The starting design is an antibody Fv that finds no reliable position on its target, a DUF3791 domain-containing protein from Cloacibacillus porcorum. All structures and binding outcomes here come from computed predictions, not measurements.

Target sequence: MKIGYNFYEINTHYEEAGGVDRLEKKAEFVSSCIEAYKVRHAMKGADAANMFEKEGVLDYLIDGYDVLHTQSLEYVIDEIELYLKKRGAVR

Starting design: VH: EVQLQQSGAELVKAGASVKLSCPASGLTSTNYWMHWVKQRPEQGLEWIGRIYLGDGATKFDPKFQGKATITADTSSNTAYLQLSSLTSEDTAVYYCARVDYSSKEYWGQGTTLTVSS VL: DIQMTQSSSSFSVSLGDRVTITCKATEDISFALAWYQQKPGSAPRLLISGASTLQTGVPSRFSGSGSGKDYTLSITSLQTEDVATYYCQQSLGSVVTFGGGTKLEIK

Backbone model:
């Protein structure tokens, strides 16, 4: 990852360092959730990541970051399972 | 940088169909959902449905089943909303909106549809 | 489907006021709650996502809180540019729903 590149040229627009740093923290959180979810469900990481993206789990995690990242990872995975069940993606 | 430049206003007769477009610029990926939202004059927001640009999968509010069709052209990064059998109830502003996991949300400027008798 | 109710359709407010807008869901929506601001002739603007996450460029006088079925948008020290209609929206279910809106009017 390079500062200022990805749509990451956010650096150059306004609170650049804060924006990039915060985006990186959110990305790390999402990666941790994908890893924990794939382990709990014995999935390949790519399969878990693709499902998270398509079913809106990535958006859910990013939107709720300020609350969710302060919780235990087990709690967050339980919330992801509830989210997926409500959307009809899993039983 | 990301812009949703919706098609221009439409005046269409009742009973006809219309297809509204939402081309997106400033994007390099099709791995996202595009949403369509309706707002009748002086009324609130109604979610119509969404499409995943990567594979064309859709979800709709049941109230719009049979009324609305959502499609996409991946090569042009454009989503479409088609409305059939137009009535005065379809007179509204129609917005497209994109949400992605970077916590950024982009809205088009809206397309005004007027259905005349 | 999950329905969202905003208890007041409008508030008469004065500049500098603290304003609180509430939103209630018919079932637990697990923080999948957003607040939008809309001014006449413009698209909605996302203010808060995930119940409390303030969006980039949104003034810090806006804040969100809540859990379960009950959520709140607060505006401290109301400014003239805050005169608008505010909508809550849930995205936990497969069908996204908005509240009916709360319009702020000066005086």
């Amino acid at each position: 990852m390079k500062i200022g590149y990805n749509f990451y040229e956010i650096n150059t627009h306004y609170e650049e360092a804060g924006g990039v740093d915060r985006l990186e923290k959110k990305a790390e959180f999402v990666s941790s959730c994908i890893e924990a979810y794939k382990v709990r469900h014995a999935m390949k990481g790519a399969d878990a990541a693709n499902m998270f993206e398509k079913e809106g789990v990535l958006d859910y995690l990013i939107d709720g970051y300020d609350v969710l990242h302060t919780q235990s990872l087990e709690y967050v995975i339980d919330e992801i399972e509830l989210y997926l069940k409500k959307r009809g993606a899993v039983r | 940088e990301v812009q949703l430049q919706q098609s221009g206003a439409e005046l269409v007769k009742a009973g006809a169909s219309v297809k509204l477009s939402c081309p997106a610029s400033g994007l390099t990926s099709t791995n996202y959902w595009m949403h369509w939202v309706k707002q009748r004059p002086e009324q609130g927001l109604e979610w119509i449905g969404r499409i995943y640009l990567g594979d064309g999968a859709t979800k709709f509010d049941p109230k719009f089943q049979g009324k609305a069709t959502i499609t996409a052209d991946t090569s042009s990064n454009t989503a479409y909303l088609q409305l059939s059998s137009l009535t005065s109830e379809d007179t509204a502003v129609y917005y497209c909106a994109r949400v992605d996991y970077s916590s950024k949300e982009y809205w088009g400027q809206g397309t005004t549809l007027t259905v005349s008798s | 489907d999950i329905q969202m109710t905003q208890s007041s359709s409008s508030f008469s407010v004065s500049l500098g006021d603290r304003v609180t807008i509430t939103c209630k869901a018919t079932e637990d929506i697990s923080f999948a709650l957003a607040w939008y601001q809309q001014k006449p002739g413009s698209a909605p603007r996302l203010l808060i996502s995930g119940a409390s996450t303030l969006q980039t460029g949104v003034p810090s006088r806006f804040s969100g809180s809540g859990s379960g079925k009950d959520y709140t948008l607060s505006i401290t020290s109301l400014q003239t540019e805050d005169v608008a209609t505010y909508y809550c929206q849930q995205s936990l279910g497969s069908v996204v729903t908005f509240g009916g809106g709360t319009k702020l009017e000066i005086k």

H: and L: mark the binder's heavy and light chains, and unprefixed residues belong to the target. Numbering is sequential along each chain. Each trial is made on, and compared with, the best design so far, called the current lead.

What does L:Leu92 to Tyr do in CDR-L3? It brings a large predicted gain and becomes the current lead. The binder now has a defined position, with the tyrosine lying against Tyr83 and Lys86. A broad ring probably suits the neighboring aromatic face and the lysine's hydrocarbon stem better than a branched leucine does.

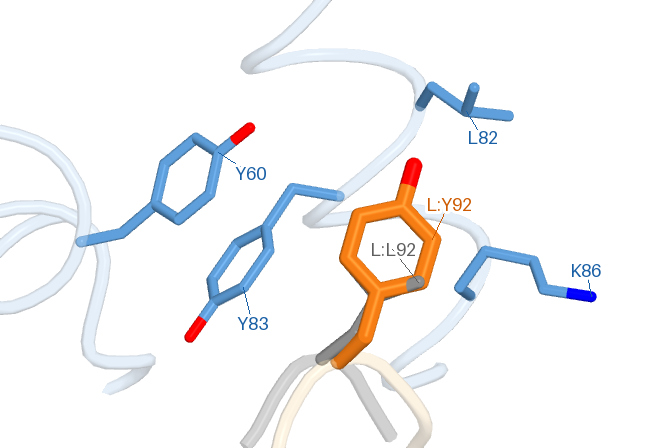
L:Leu92 to Tyr, with the old side chain gray, the new one orange, and target residues Tyr60, Leu82, Tyr83 and Lys86 blue. Each close-up shows one of several predicted models, with close polar atoms joined by dashes; the description keeps to bonds found in a majority of the models.

How does L:Ala32 to Arg fare in CDR-L1? It is computed to be favorable and is kept. Alanine has no consistent partner, whereas arginine lies along Tyr60 and forms salt bridges with Asp59 and Asp63. Next door, L:Phe31 settles against Asp63 and Gly64. Matching this acidic patch seems to outweigh the nearby positive charge of Arg87 and the loss of hydrogen bonds from L:Ser30.

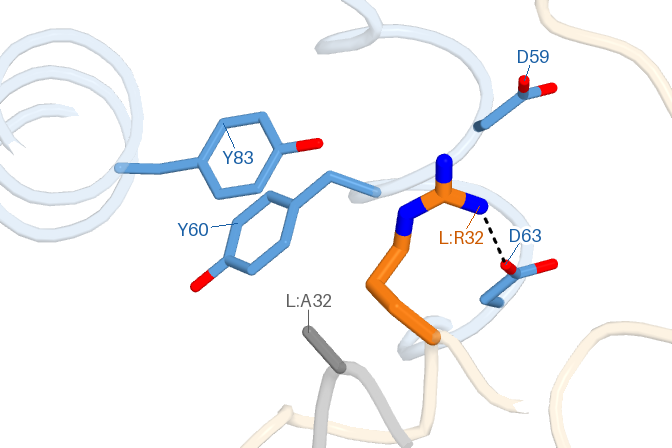
L:Ala32 to Arg beside Asp59, Tyr60, Asp63 and Tyr83.

What follows from L:Gly93 to Arg in CDR-L3? It is predicted to be severely damaging and is discarded. The glycine only grazes Arg87, yet with arginine the binder cannot be placed reliably. Crowding or repulsion near Lys86 and Arg87 is a plausible cause.

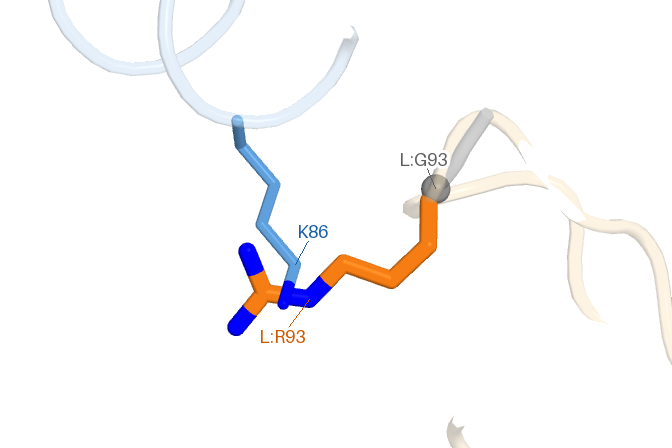
L:Gly93 to Arg near Lys86, with the variant laid onto the earlier design's pose.

Does L:Leu54 to Val in CDR-L2 make a difference? The prediction is essentially unchanged, and the current lead stands. Neither side chain engages the target consistently, so shortening this one has no evident interaction to disturb.

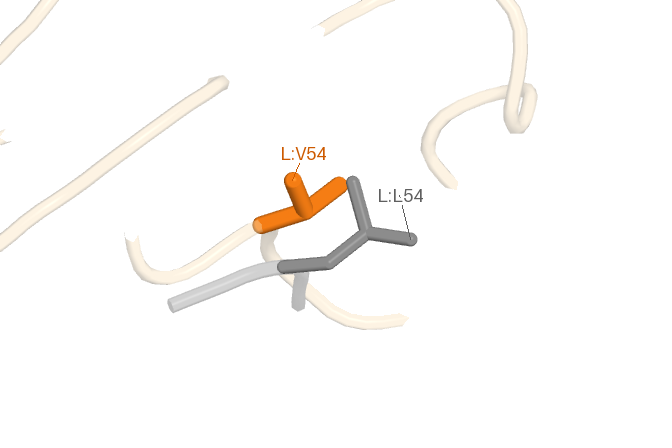
L:Leu54 to Val, with no target residue close enough to draw.

What about H:Ala57 to Asp in CDR-H2, together with L:Leu54 to Asn? The modelled interface improves, and both mutations are carried forward. Where alanine merely brushes Lys54, aspartate rests against it and forms a salt bridge, despite the nearby negative charge of Glu55. Elsewhere, H:Tyr101 gains a hydrogen bond to His13 and L:Arg32 loses its bridge to Asp59. Since L:Asn54 makes no lasting contact, the aspartate is the likelier contributor, but it is not tested alone.

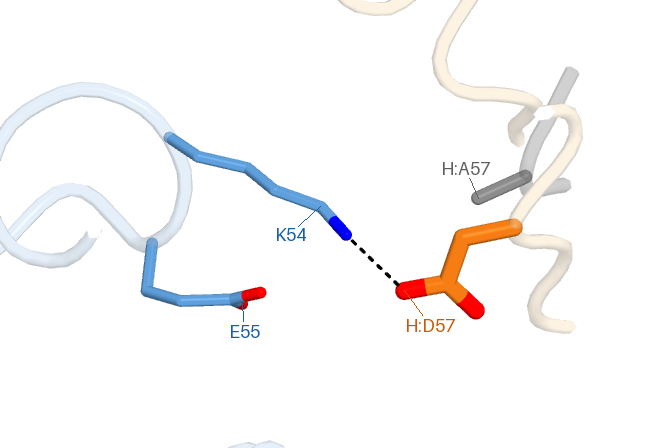
H:Ala57 to Asp beside Lys54 and Glu55.

What happens with H:Tyr101 to Gly in CDR-H3 plus L:Gly93 to Ala? The pair is predicted to be tolerated, with no clear benefit, and is not adopted. The tyrosine's contacts with His13, Tyr14, Glu53 and Leu58 disappear, leaving glycine just within reach of Asp59. Meanwhile L:Ala93 sits more closely against Lys86 than glycine does. Losses and gains may cancel, or both may matter little.

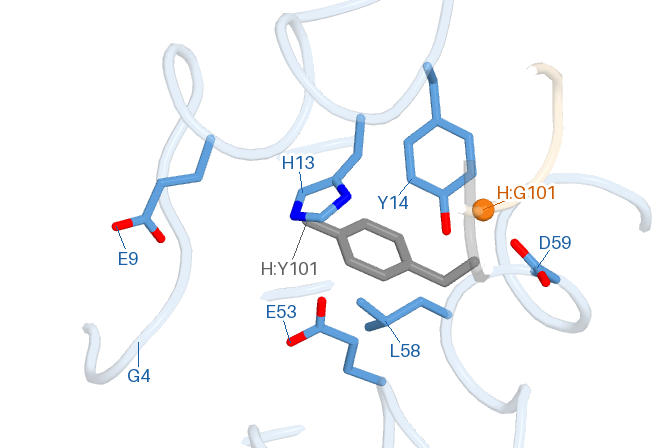
H:Tyr101 to Gly among His13, Tyr14, Glu53, Leu58 and Asp59.

And H:Tyr101 to Gly by itself? It too is computed to be neutral, so the current lead keeps its tyrosine. The ring's contacts go, while a backbone hydrogen bond to Tyr14 survives. No compensation from L:Ala93 is needed, which suggests that this large side chain contributes little overall despite looking well engaged.

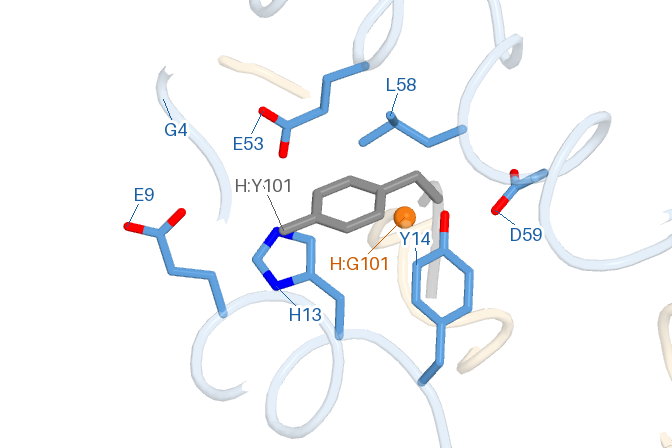
H:Tyr101 to Gly alone, with His13, Tyr14, Glu53, Leu58 and Asp59.

How does the complex respond to L:Ser91 to Trp in CDR-L3? The result is a predicted loss, and the mutation is dropped. Serine only skims Tyr83 and Arg87, while tryptophan presses against Gly56, Asp59 and Tyr83. However, L:Phe31 trades Asp63 and Val67 for Tyr60, and H:Tyr101 leaves Leu58. The bulky ring appears to make its contacts at the expense of others.

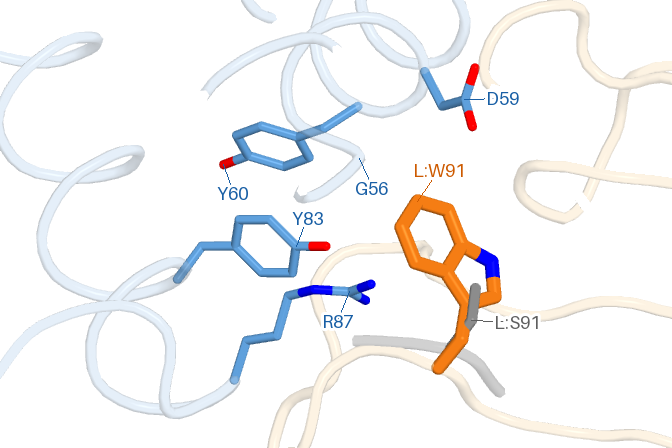
L:Ser91 to Trp with Gly56, Asp59, Tyr60, Tyr83 and Arg87.

What comes of pairing H:Ser102 to Val in CDR-H3 with L:Arg32 to Tyr? The combination is predicted to destabilize the complex greatly and is rejected. The binder adopts a different pose: H:102 moves from His13 to Glu55 and Arg87, and L:32 from Tyr60 and Asp63 to Val90. Tyrosine cannot replace the salt bridge to Asp63, which may explain the move, although the valine could share responsibility.

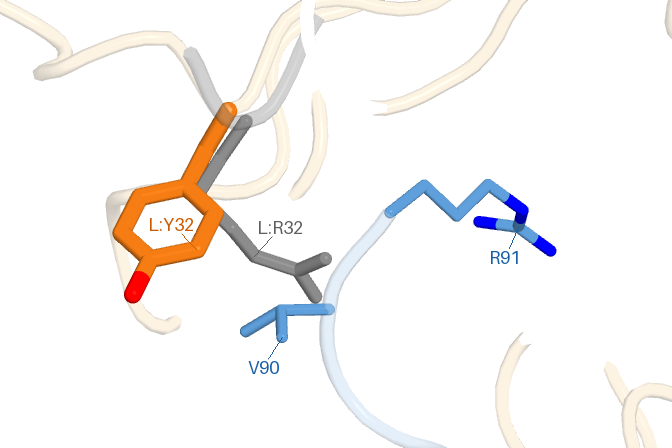
L:Arg32 to Tyr near Val90 and Arg91, with the old binder laid onto the new pose.

What is the joint effect of H:Tyr52 to Phe, H:Asp55 to Leu, H:Ser102 to Gly and L:Gly50 to Ser? It is computed to be highly unfavorable, and none is retained. In the current lead, CDR-H2 meets Lys54 with the ring of H:Tyr52 and the charge of H:Asp55, H:Ser102 rests on His13, and L:Gly50 in CDR-L2 grazes Asp63. The variant has no dependable pose. Removing a charged partner of Lys54 is a reasonable suspect, but the mutations cannot be separated.

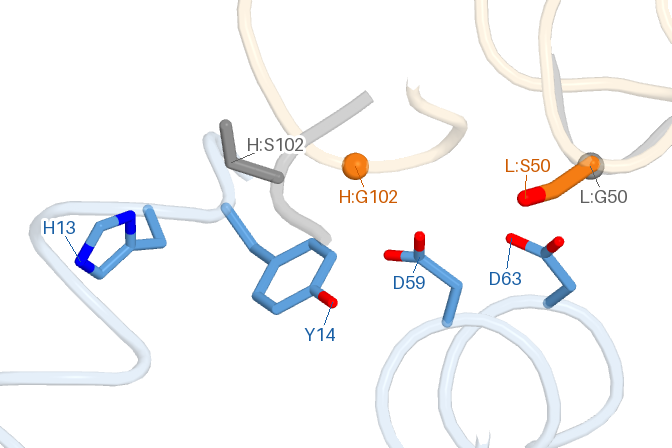
H:Ser102 to Gly and L:Gly50 to Ser with His13, Tyr14, Asp59 and Asp63, overlaid on the earlier design's pose.

How do H:Asn31 to Lys, L:Ser91 to Asp, L:Gly93 to Ala and L:Ser94 to Val act together? They are predicted to be advantageous, and all enter the current lead. In CDR-H1, lysine replaces an unengaged asparagine, hydrogen bonding to Asn50 and forming a salt bridge with Glu53. In CDR-L3, L:Asp91 turns a glancing contact with Arg87 into a salt bridge and a backbone hydrogen bond. L:Ala93 stays peripheral, while L:Val94 preserves serine's backbone pairing with Lys86 and its contact with Arg87. The new charge pairs offer the simplest explanation, though no single mutation can be credited.

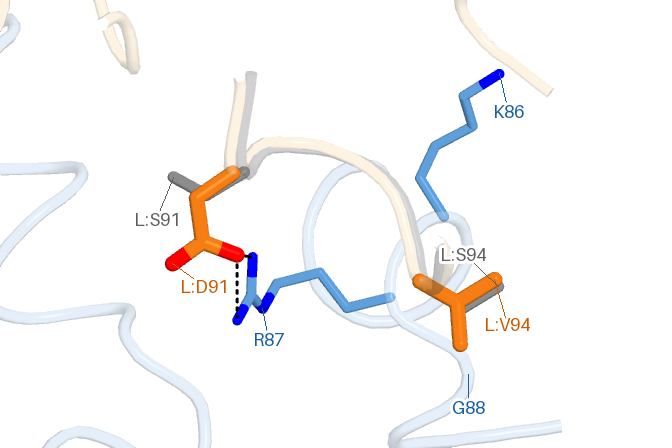
L:Ser94 to Val and L:Ser91 to Asp beside Lys86, Arg87 and Gly88.

What do H:Asp57 to Asn and H:Lys59 to Pro do in CDR-H2? The modelled interface deteriorates sharply, so the current lead is unchanged. Neutral asparagine gives up the salt bridge to Lys54, and proline loses lysine's faint contact with Arg87 and Gly88. The binder shifts, also breaking the bridge between L:Asp91 and Arg87. The missing charge, proline's constraint on the backbone, or both could be responsible.

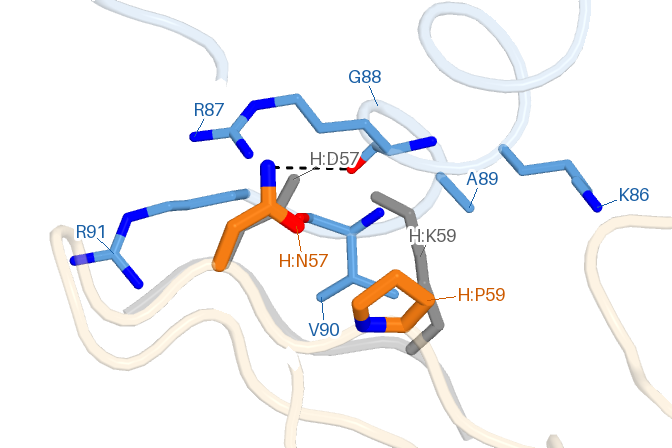
H:Asp57 to Asn and H:Lys59 to Pro with Lys86 through Arg91, the old binder laid onto the new pose.

How does H:Tyr101 to Gly fare alongside L:Val95 to Pro in CDR-L3? The pair is predicted to stabilize the complex, and both are kept. H:101 exchanges tyrosine's contacts with Glu53 for a backbone hydrogen bond to Tyr14, while L:Arg32 closes against Asp59 and Tyr83 and H:Lys59 against Gly88. Neither valine nor proline at L:95 engages the target, so direct contacts do not readily explain the result. As the glycine alone is neutral in an earlier design, proline may help by shaping its loop, but the background has also changed.

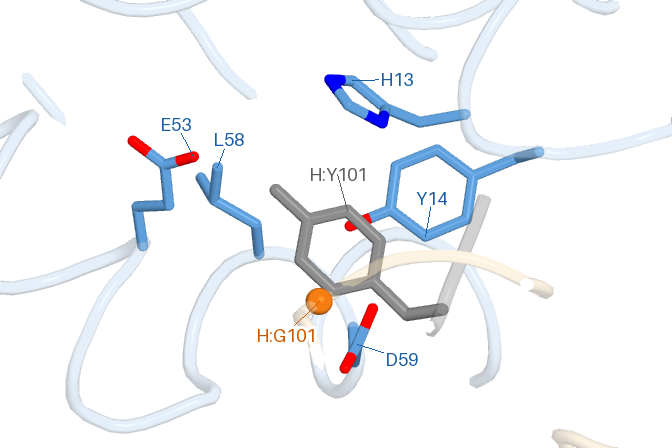
H:Tyr101 to Gly near His13, Tyr14, Glu53, Leu58 and Asp59.

What results from H:Trp33 to Glu, H:Ser103 to Leu, L:Tyr92 to Ile and L:Ala93 to Asp? The predicted loss is large, and the set is discarded. In the current lead, H:Trp33 in CDR-H1 lies against Lys54 and hydrogen bonds to its backbone, H:Ser103 pairs backbones with His13, L:Tyr92 covers Tyr60, Tyr83 and Lys86, and L:Ala93 meets Lys86. The variant has no settled placement. Losing both aromatic rings may be the main cost, and adding acids near lysines does not rescue this combination.

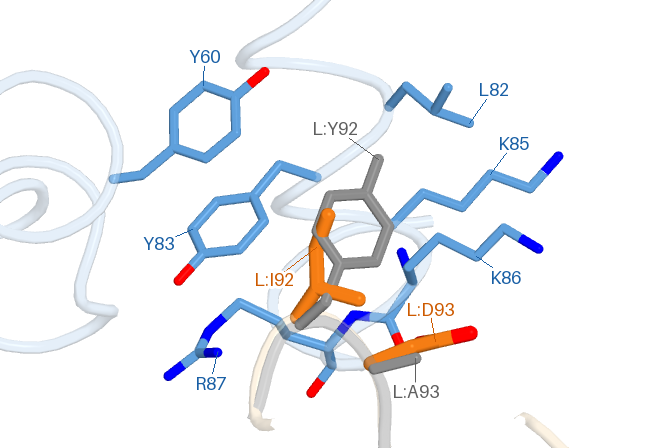
L:Tyr92 to Ile and L:Ala93 to Asp near Tyr60, Tyr83, Lys86 and Arg87, overlaid on the earlier design's pose.

What about H:Asp100 to Ser in CDR-H3 with L:Arg32 to Leu? This is computed to be unfavorable and is not kept. Leucine still touches Tyr60 and Tyr83 but cannot form arginine's salt bridges to Asp59 and Asp63, and L:Phe31 slips off Asp63 and Gly64. H:100 loses only a marginal contact with Asp59, so removing the arginine is the more probable cause.

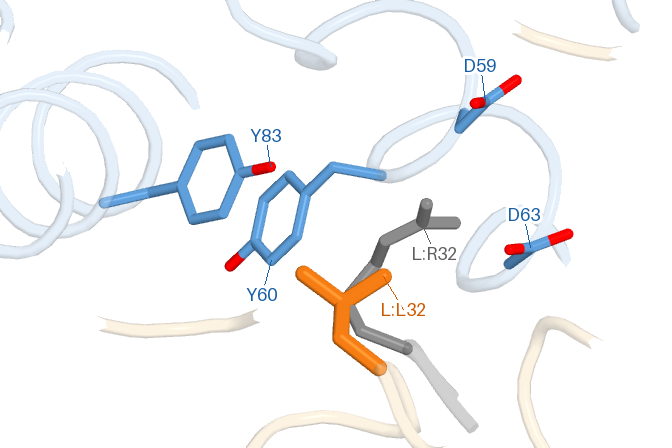
L:Arg32 to Leu beside Asp59, Tyr60, Asp63 and Tyr83.

What does H:Asp100 to Val do alone? It is predicted to be tolerated, with little change, and the current lead stays. A faint contact with Asp59 gives way to one with His13, and H:Ser102 gains a backbone hydrogen bond to Asp59. The aspartate seems dispensable, which supports attributing the previous loss mainly to L:32.

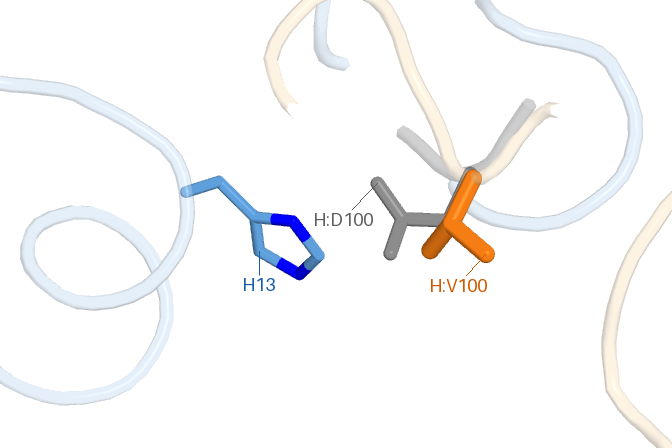
H:Asp100 to Val near His13.

The best design overall carries H:Asn31 to Lys, H:Ala57 to Asp, H:Tyr101 to Gly, L:Ala32 to Arg, L:Ser91 to Asp, L:Leu92 to Tyr, L:Gly93 to Ala, L:Ser94 to Val and L:Val95 to Pro. It shows a large predicted gain over the start, and its interface is modelled with confidence.

Final design: VH: EVQLQQSGAELVKAGASVKLSCPASGLTSTKYWMHWVKQRPEQGLEWIGRIYLGDGDTKFDPKFQGKATITADTSSNTAYLQLSSLTSEDTAVYYCARVDGSSKEYWGQGTTLTVSS VL: DIQMTQSSSSFSVSLGDRVTITCKATEDISFRLAWYQQKPGSAPRLLISGASTNQTGVPSRFSGSGSGKDYTLSITSLQTEDVATYYCQQDYAVPVTFGGGTKLEIK

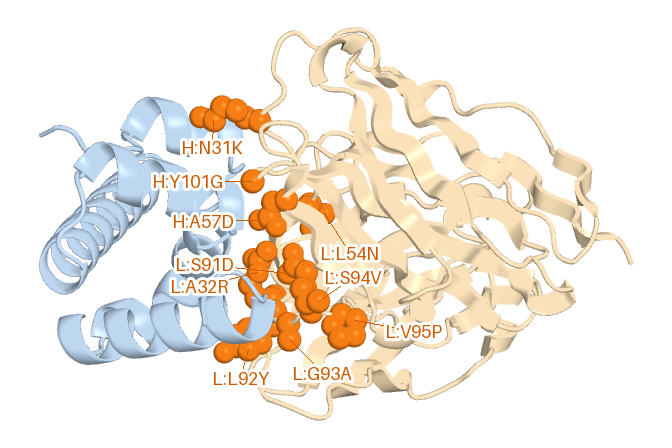
The whole final complex, with the target pale blue, the binder pale orange and side chains that differ from the start as orange spheres.

The predictions favor a binder that combines aromatic packing with charges matched to each patch of this target. On the light chain, the clearest preferences are tyrosine at L:92, against Tyr60, Tyr83 and Lys86, and arginine at L:32, facing Asp59 and Asp63. L:Phe31 extends that surface to Gly64 and Val67. Along Lys86 and Arg87, the favored design has a compact acid at L:91, a small residue at L:93, backbone pairing at L:94 and proline at L:95, though these mutations succeed as parts of groups.

On the heavy chain, the predictions favor surrounding Lys54 with aromatics at H:33 and H:52 and acids at H:55 and H:57, with lysine at H:31 facing Glu53. This evidence also comes from combined mutations. CDR-H3 meets His13 and Tyr14 largely through its backbone, and appears to need neither a ring at H:101 nor an acid at H:100.

The models argue against tryptophan at L:91 and arginine at L:93, and against combinations that remove the charge at L:32, the acids around Lys54, or the rings at H:33 and L:92. Extra contacts alone do not ensure a predicted gain, so each mutation is best judged by what happens to its neighbors as well.